Student: How does an antibody grip a patch rich in lysine and arginine, interspersed with small nonpolar side chains? The site is on a bacterial GYD domain-containing protein.

Target: MSTYILFGTYSQDALKKISPRRTAGAAALIKKHGGELKAGYALLGKVDIILIADFPDNAKAMKASIELTRQLGIGFQTAPAVSVEFFDNMMS

Starting Fv: VH: EVQLVESGGGLVQPGGSLRLSCAASGFSIKHSYMSWVRQAPGKGLEWVSVIGLFGGTSYADSVKGRFTISRHNSKNTLYLQMNSLRAEDTAVYYCARINLDDDVWGQGTTVTVSS VL: DIVMTQSPSFLSASVGDRVTITCRASQGIGYNLAWYQQKPGKAPKLLIYAADSLASGVPSRFSGSGSGTEFTLTISSLQPEDFATYYCQQETGNPPYTFGQGTKLEIK

Predicted starting complex, target first:
């Protein structure tokens, strides 16, 4: 399992329908593609939401990201990530 | 076959306590949006409590301070601890998993608070 | 708390009729409204979420509309199995997630 950060930007239509149901739907869809949603944050600024999820590989993360975009109307850009602790050890 | 089964209802005196259980099968309650909703005899639905994906909880004012929602992930079971029960808490209690376009509800368990 | 008021409280109609049930919120809730169907002795069933979106497995004769404070559930051609009580629920981001008082639908 590797960590991915999903950066979301709401469309105007998606902004109208923000709800706990949509977040629950995102978690279920991530799980359907072999992932696990670890955290979510609403942001001030250019990106509106971040989802932090683990996936087995890039292909599963990519498919989940596309399906989330299709079903939720939120433009997701997805990046692989490691913890700062892991990064520091890797570079030492 | 996603399923929820409530249990733990019964007859209890005012001021007493009960713990309701909601056993989940076919899905994991870890990181699931779970709710308790009750219905008094001959009355409408009343939202009671919710536990969010990451453990945040909320309660109706009528039960706040007396009821506690929790889950046990290894048992795949949702709980509602009900303390200081009153006659007006008499109802069928439903648990539910809330998703985007689909809910799963249990069959309900009956709580009767009477002398 | 946001008060949800349904109208009518009771409705009698024939198979094939178009039926409309309304729900009014005491303050704006955007699109955060769900409709539920409940038959006697059964748990509620989700029909509509986000005011106008059809839930999984629900027949297309059901539809929802509205936003803000005024919402409508429509059954375009009433079927015998639609005899039930219908509830709206507001689902804004902050609890409590209050229900309407219900609308009982009887088939003539």
């Amino acid at each position: 399992m590797s960590t991915y950060i999903l950066f979301g930007t709401y469309s105007q239509d998606a902004l109208k329908k923000i709800s706990p149901r949509r977040t629950a739907g995102a978690a279920a869809l991530i799980k359907k593609h072999g992932g696990e949603l670890k955290a979510g944050y609403a942001l001030l600024g250019k990106v509106d939401i971040i989802l932090i999820a683990d996936f087995p590989d890039n292909a599963k993360a990519m498919k989940a990201s596309i399906e989330l975009t299709r079903q939720l109307g939120i433009g997701f850009q997805t990046a692989p990530a490691v913890s700062v602790e892991f990064f520091d050890n890797m570079m030492s | 076959e996603v399923q929820l089964v409530e249990s733990g209802g019964g007859l209890v005196q005012p001021g007493g306590s009960l713990r309701l259980s909601c056993a989940a099968s076919g899905f994991s309650i870890k990181h699931s949006y779970m709710s308790w909703v009750r219905q008094a005899p001959g009355k409408g639905l009343e939202w009671v409590s919710v536990i969010g994906l990451f453990g945040g909880t909320s309660y109706a004012d009528s039960v706040k301070g007396r009821f506690t929602i929790s889950r046990h992930n290894s048992k795949n079971t949702l709980y509602l601890q009900m303390n200081s029960l009153r006659a007006e808490d008499t109802a069928v209690y439903y648990c539910a998993r809330i998703n985007l376009d689909d809910d799963v509800w249990g069959q309900g368990t009956t709580v009767t608070v009477s002398s | 708390d946001i008060v949800m008021t349904q109208s009518p409280s009771f409705l009698s109609a024939s198979v094939g009729d178009r039926v409309t049930i309304t729900c009014r919120a005491s303050q704006g809730i955007g699109y955060n409204l769900a409709w539920y169907q409940q038959k006697p002795g059964k748990a509620p069933k989700l029909l509509i979420y986000a005011a106008d979106s059809l839930a999984s497995g629900v027949p297309s004769r059901f539809s929802g509309s509205g936003s803000g404070t005024e919402f409508t559930l429509t059954i375009s051609s009433l079927q015998p199995e639609d005899f039930a009580t219908y509830y709206c629920q507001q689902e804004t981001g902050n609890p409590p997630y209050t229900f309407g008082q219900g609308t009982k639908l009887e088939i003539k």

Tutor: Charges need partners, and nonpolar surfaces need a close fit. Every structure and binding effect we discuss is a computational prediction, not a measurement. Numbering is sequential along each chain; binder residues are marked VH or VL, and the others are the target's. Each trial starts from the parent sequence, the best design so far.

Student: VH Asn99 has a backbone hydrogen bond with Arg21, and VL Tyr31 lies against Lys16 and Lys17. Do VH p.Asn99Phe and VL p.Tyr31Gln favour binding?

Tutor: They are predicted to disfavour it, so the parent stays. The phenylalanine reaches Ala28 and the glutamine bonds to Lys16 backbone to backbone, but VL Asp52 loses its salt bridge with Lys17, a possible cause.

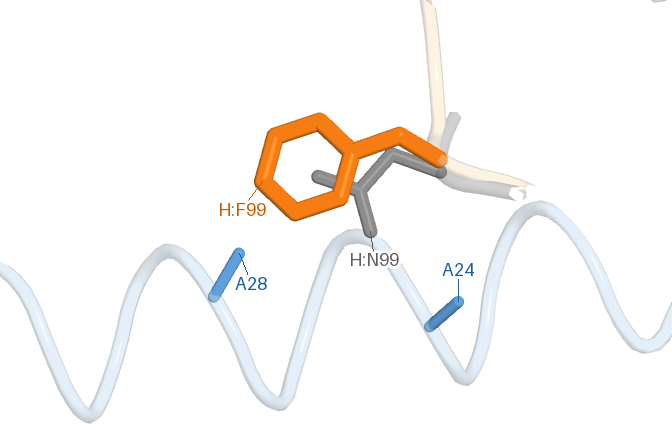
VH p.Asn99Phe beside Ala24 and Ala28, with the old side chain gray, the new orange and target residues blue. These views use one predicted model apiece and draw its polar contacts as dashes; the description keeps to bonds found in a majority of the models.

Student: VH Ile98 touches Arg21, and VL Asp52 pairs with Lys17. Would VH p.Ile98Asp with VL p.Asp52Gln make a stronger or weaker candidate?

Tutor: Far weaker, it seems. No reliable pose emerges, so contacts cannot explain it.

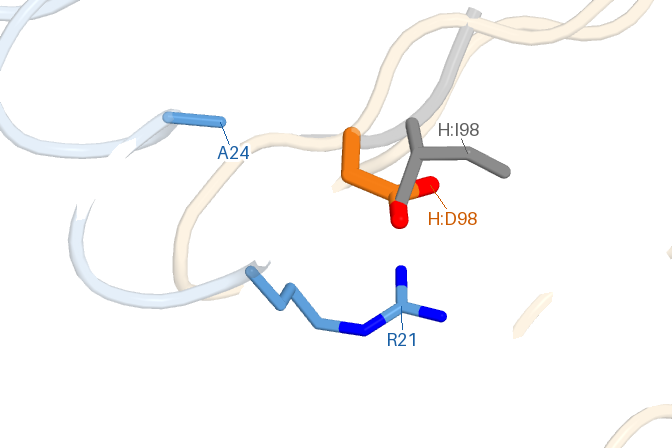
VH p.Ile98Asp with Arg21 and Ala24.

Student: VL Ser53 grazes Lys17, and VL Tyr97 grazes Pro20. Suppose we introduce VL p.Ser53Asp and VL p.Tyr97Trp?

Tutor: Predicted binding increases, giving a new parent sequence. The aspartate adds a salt bridge to Lys17, the tryptophan rests on Pro20, and VL Ala50 gains a backbone hydrogen bond with Lys17. Charge pairing and the broader ring could both contribute.

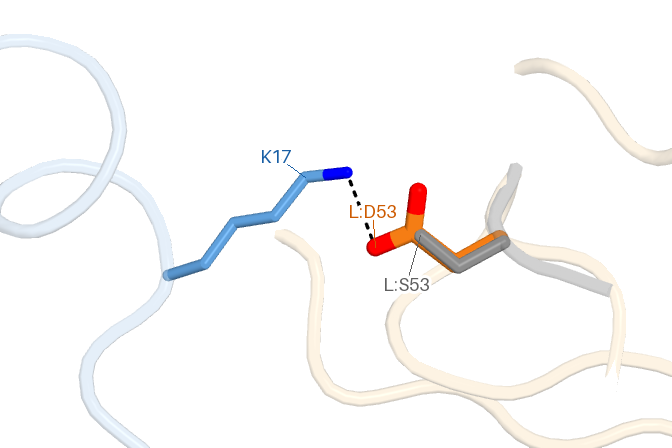
VL p.Ser53Asp with Lys17.

Student: VH Ser28 brushes Lys31, VH Leu53 covers Thr23, Ala24 and Ala27, and VH Asn99 bonds to Arg21. What are VH p.Ser28Thr, p.Leu53Phe and p.Asn99Asp likely to do to binding?

Tutor: Likely diminish it. The threonine and VH His31 gain backbone hydrogen bonds with Lys31, and the other two keep their partners, leaving the decline unexplained.

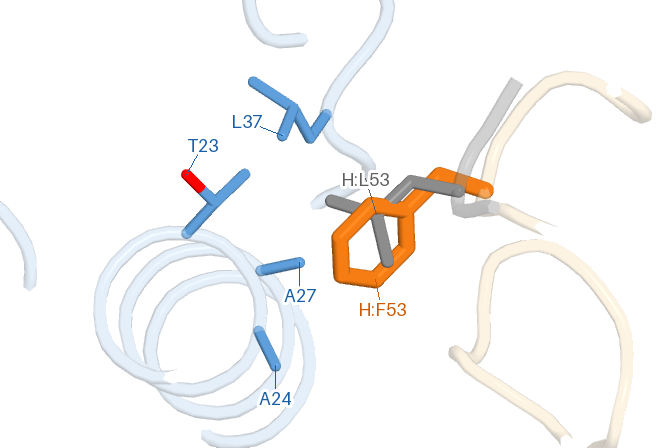
VH p.Leu53Phe with Thr23, Ala24, Ala27 and Leu37.

Student: VH Asp103 pairs with Arg21, VL Asp52 pairs with Lys17, and VL Gly93 skims Pro20. Is VH p.Asp103Trp with VL p.Asp52Glu and p.Gly93Leu an improvement?

Tutor: No, a large predicted step backward. The glutamate still binds Lys17 and the leucine covers Ile18 through Pro20, but the tryptophan merely leans on Arg21. Removing a countercharge there is probably costly.

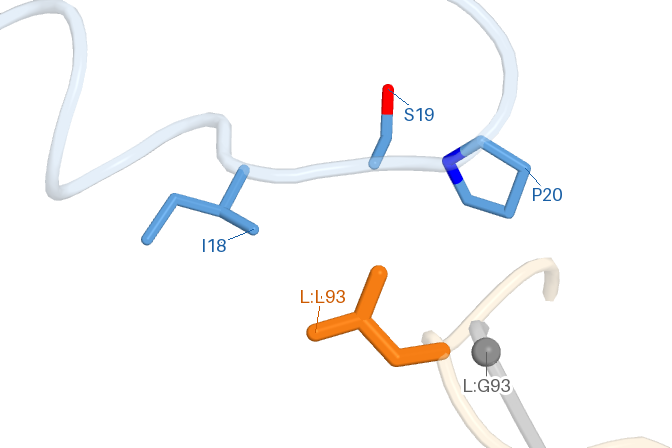
VL p.Gly93Leu with Ile18, Ser19 and Pro20.

Student: VH Ser32 and VH Gly52 have no steady contacts, VH Ser28 brushes Lys31, and VH Asn99 bonds to Arg21. Do VH p.Ser28Thr, p.Ser32Leu, p.Gly52Ser and p.Asn99Asp favour binding?

Tutor: The prediction favours them, and all four carry forward. The leucine settles on Ala27, Ala28 and Lys31, the threonine hydrogen-bonds to Lys31, and the aspartate reaches Ala28, although VH Lys30 loses its Glu36 salt bridge. Covering that helix face plausibly helps, but no single mutation is isolated.

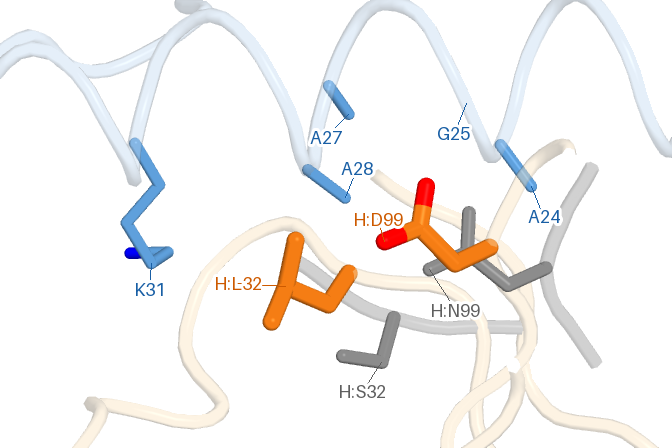
VH p.Asn99Asp and p.Ser32Leu with Ala24, Ala27, Ala28 and Lys31.

Student: VH Asp99 contacts Arg21 and Ala28, while VL Ala34 hardly reaches Arg21. Is VH p.Asp99Lys with VL p.Ala34Asp stronger or weaker?

Tutor: Weaker, by prediction, despite a new salt bridge from VL Asp34 to Arg21. The lysine keeps the old contacts but may suit this positive surface poorly, and VH Ile98 leaves Ala24.

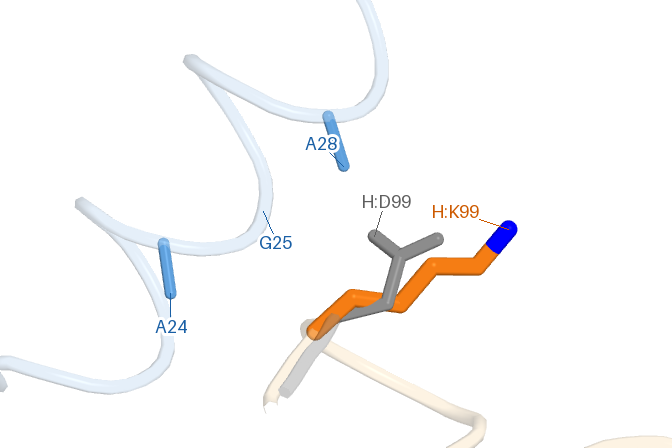
VH p.Asp99Lys with Ala24, Gly25 and Ala28.

Student: VH His31 hydrogen-bonds to Glu36 and the Leu37 backbone, VH Leu53 touches Ala27, and VH Asp102 has no steady partner. What happens with VH p.His31Asn, p.Leu53Phe and p.Asp102His?

Tutor: Predicted binding stays about level, and the parent stands. VH Phe53 reaches Thr23, Leu37 and Ala39, but VH Phe54 leaves the strand and the asparagine loses Glu36. Gains and losses may cancel.

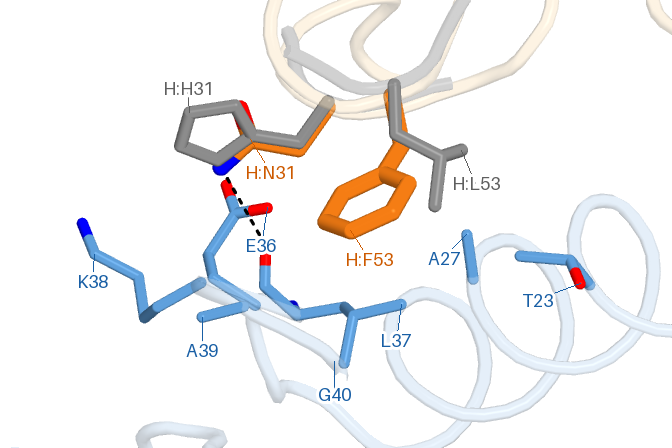
VH p.Leu53Phe and p.His31Asn with Thr23, Glu36, Leu37 and Ala39.

Student: VH Ile98 sits on Ala24, and VL Gly93 skims Pro20. What are VH p.Ile98Asn and VL p.Gly93Ala likely to do?

Tutor: Likely diminish binding. The alanine adds no firm contact and the asparagine only grazes the helix, suggesting lost nonpolar packing.

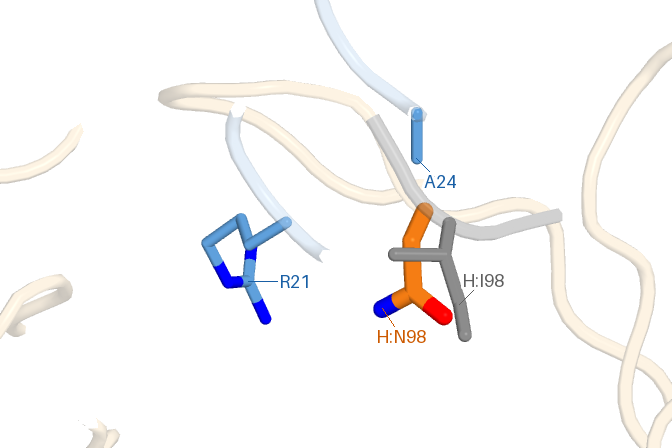
VH p.Ile98Asn with Arg21 and Ala24.

Student: VH Asp99 contacts Arg21 and Ala28, and VL Glu91 pairs with Arg21. Does VH p.Asp99Arg with VL p.Glu91Tyr improve on the parent sequence?

Tutor: No, it is predicted to be far worse. The tyrosine touches Ser19 and Arg21 without a salt bridge, and VH Leu32 slips off both alanines. Losing two acids while adding a positive charge probably hurts here.

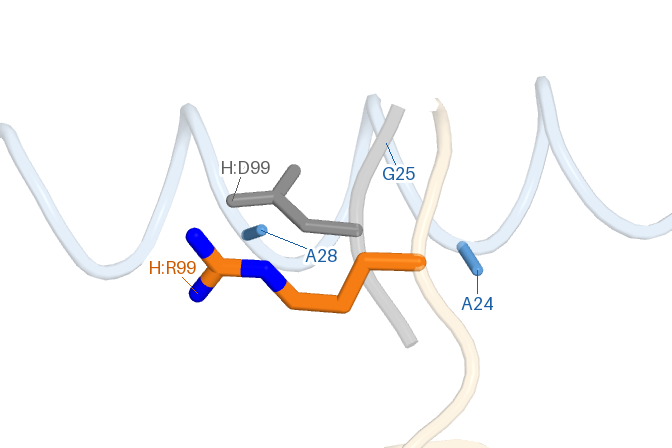
VH p.Asp99Arg with Ala24, Gly25 and Ala28.

Student: VH Leu53 touches Ala27, VH Phe54 covers Leu37 through Ala39, and VH Asp102 lacks a partner. Do VH p.Leu53Phe, p.Phe54Tyr and p.Asp102His favour binding?

Tutor: They are predicted to, and this becomes the parent sequence. VH Phe53 spans Thr23 and Leu37 through Ala39, while the tyrosine just brushes Lys38. One ring bridging helix and strand may help. The level trial also had it, though, so keeping VH His31 or adding VH Tyr54 seems to matter.

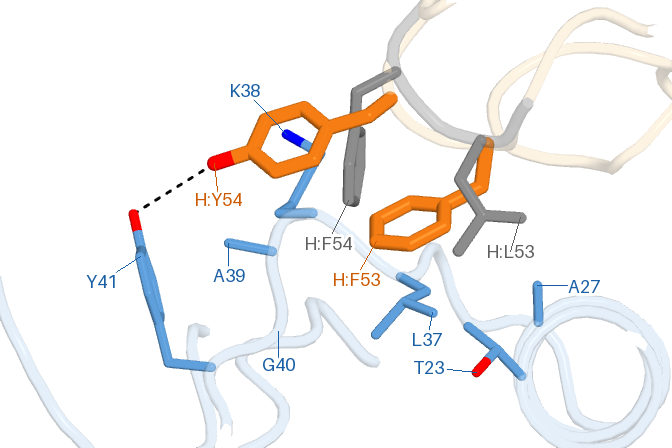
VH p.Leu53Phe and p.Phe54Tyr with Thr23, Leu37, Lys38 and Ala39.

Student: VH Leu32 covers Ala27, Ala28 and Lys31, VL Ala50 and VL Asp52 hold Lys17, and VL Glu91 holds Arg21. Is VH p.Leu32Lys with VL p.Ala50Tyr, p.Asp52Pro and p.Glu91Trp stronger or weaker?

Tutor: Much weaker, it seems, with no dependable pose to inspect. Removing two salt-bridging acids is a plausible cause.

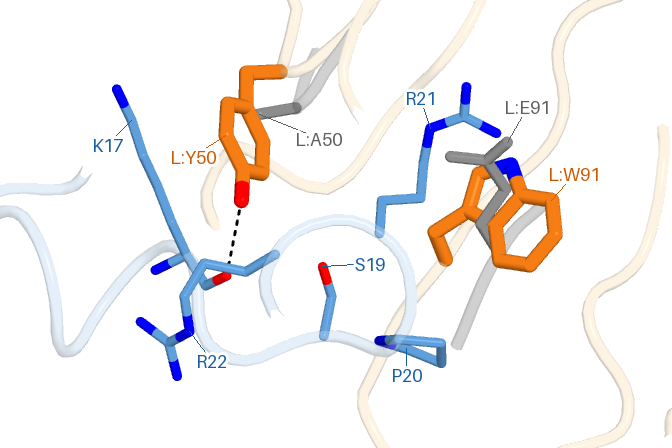
VL p.Ala50Tyr and p.Glu91Trp with Lys17, Pro20 and Arg21.

Student: VH His31 contacts Glu36 through Lys38, VH Phe53 bridges helix and strand, and VL Trp97 covers Pro20. Suppose we introduce VH p.His31Asn, VH p.Phe53Leu and VL p.Trp97Gln?

Tutor: Computed binding decreases. The asparagine bonds to Glu36 and Leu37, but the leucine reaches only Ala27 and the glutamine leaves Pro20. Lost ring packing is the likely cost.

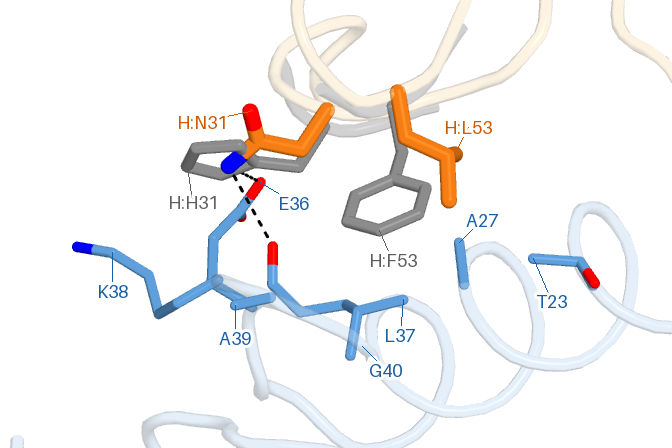
VH p.Phe53Leu and p.His31Asn with Ala27, Glu36, Leu37 and Lys38.

Student: VH Tyr33 touches Thr23 and Ala24, VH Ile98 touches Ala24, VH Leu100 bonds to Arg21, and VL Gly93 skims Pro20. What might VH p.Tyr33Trp, p.Ile98Leu and p.Leu100Gly with VL p.Gly93Arg do?

Tutor: Likely diminish binding sharply. All four keep their contacts, so the reason is unclear; glycine may loosen the loop, and arginine adds positive charge.

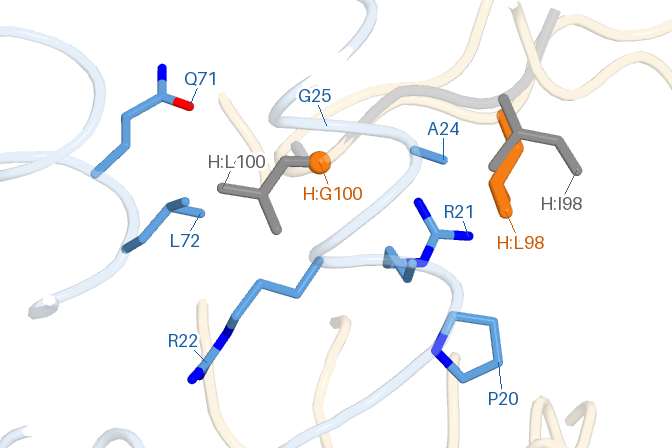
VH p.Leu100Gly and p.Ile98Leu with Arg21, Arg22 and Ala24.

Student: VH His31 holds Glu36, VH Leu32 covers the helix, VH Tyr54 brushes Lys38, and VL Trp97 covers Pro20. Are VH p.His31Asn, p.Leu32Ser and p.Tyr54Phe with VL p.Trp97Arg an improvement?

Tutor: No, a large step backward in the prediction. The phenylalanine covers Leu37 through Gly40, but the asparagine loses Glu36, the serine keeps only Lys31, and the arginine hardly meets Pro20. Those losses probably dominate.

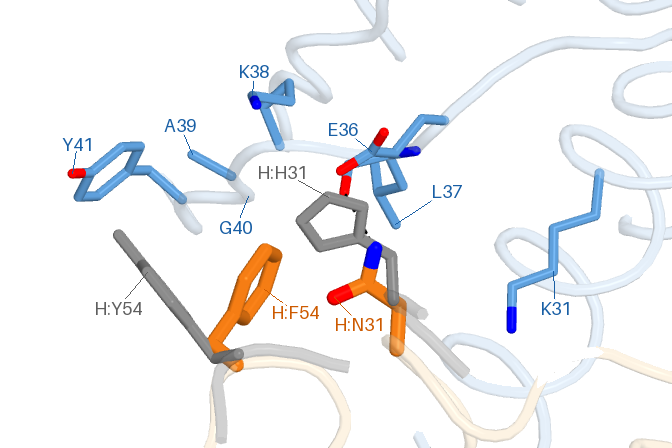
VH p.His31Asn and p.Tyr54Phe with Glu36, Leu37, Lys38 and Gly40.

Student: VH Thr28 hydrogen-bonds to Lys31, VH His31 bonds to Glu36, and VH Ile98 touches Ala24. Do VH p.Thr28Ser, p.His31Phe and p.Ile98Phe favour binding?

Tutor: The prediction strongly disfavours them. Both rings find packing partners, but the hydrogen bonds from the threonine and histidine vanish, which may outweigh that.

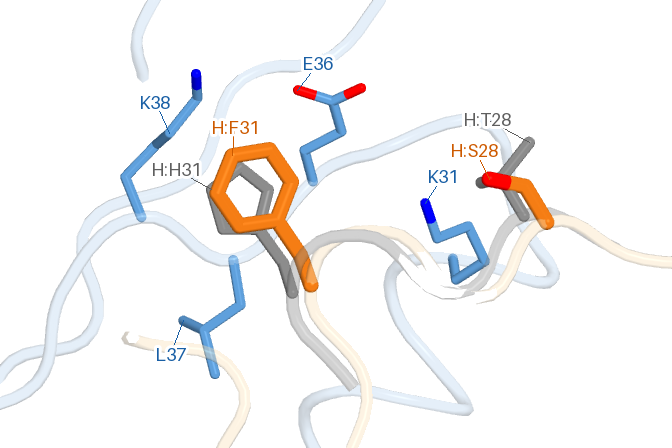
VH p.His31Phe and p.Thr28Ser with Lys31, Glu36 and Lys38.

Student: VH Leu32 and VH Asp99 share Ala28, VH Phe53 bridges helix and strand, and VH Tyr54 brushes Lys38. Would VH p.Leu32Ser, p.Phe53Leu, p.Tyr54Phe and p.Asp99Thr be stronger or weaker?

Tutor: Weaker, it seems. VH Phe54 takes over the strand and the threonine preserves its position's contacts, but the serine uncovers the helix, perhaps the main loss.

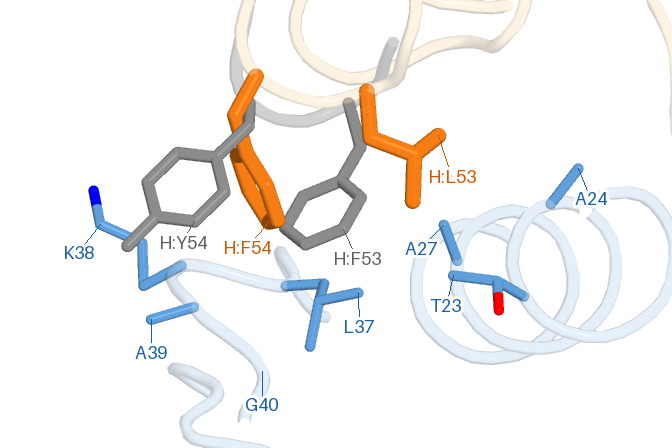
VH p.Phe53Leu and p.Tyr54Phe with Thr23, Ala27, Leu37 and Ala39.

Student: VH His31 holds Glu36, VH Phe53 bridges helix and strand, VL Asp53 pairs with Lys17, and VL Trp97 covers Pro20. What happens with VH p.His31Tyr and p.Phe53Leu plus VL p.Asp53Ser and p.Trp97Tyr?

Tutor: Predicted binding falls steeply. The Glu36 hydrogen bond and one Lys17 salt bridge disappear, the leucine covers less, and Pro20 is only grazed. The losses probably add up.

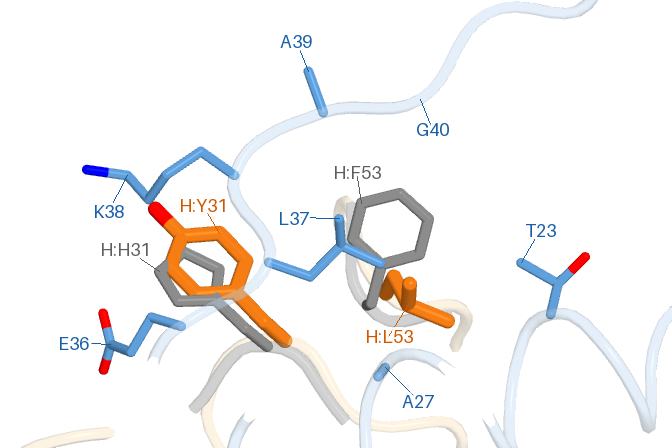
VH p.Phe53Leu and p.His31Tyr with Ala27, Glu36, Leu37 and Lys38.

Student: Which design comes out best?

Tutor: The parent sequence from trial 11, predicted to bind far better than the start, with a confidently modelled interface: VH: EVQLVESGGGLVQPGGSLRLSCAASGFTIKHLYMSWVRQAPGKGLEWVSVISFYGGTSYADSVKGRFTISRHNSKNTLYLQMNSLRAEDTAVYYCARIDLDHDVWGQGTTVTVSS VL: DIVMTQSPSFLSASVGDRVTITCRASQGIGYNLAWYQQKPGKAPKLLIYAADDLASGVPSRFSGSGSGTEFTLTISSLQPEDFATYYCQQETGNPPWTFGQGTKLEIK

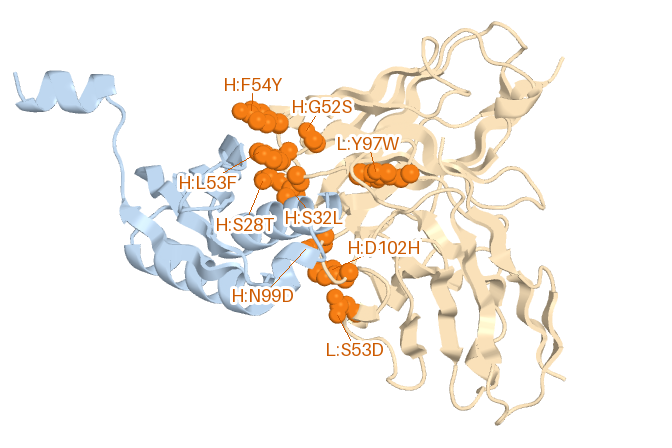
The final complex, with the target pale blue, the binder pale orange and side chains differing from the start as orange spheres.

Student: So what does this target want?

Tutor: The predictions favour acids around its positive charges: VH Asp103 and VL Glu91 at Arg21, and VL Asp52 and VL Asp53 at Lys17. They favour nonpolar cover from VH Leu32 and VH Ile98 on the helix alanines, VL Trp97 on Pro20, and VH Phe53, alongside VH Tyr54, between helix and strand. VH Thr28 and VH His31 supply hydrogen bonds to Lys31 and Glu36.

Mutations always came in groups, so individual credit is uncertain. Still, the predictions argue against trading the Arg21 acids for rings, adding lysine or arginine near this positive surface, making the nonpolar anchors polar, or replacing VH His31 with a larger ring.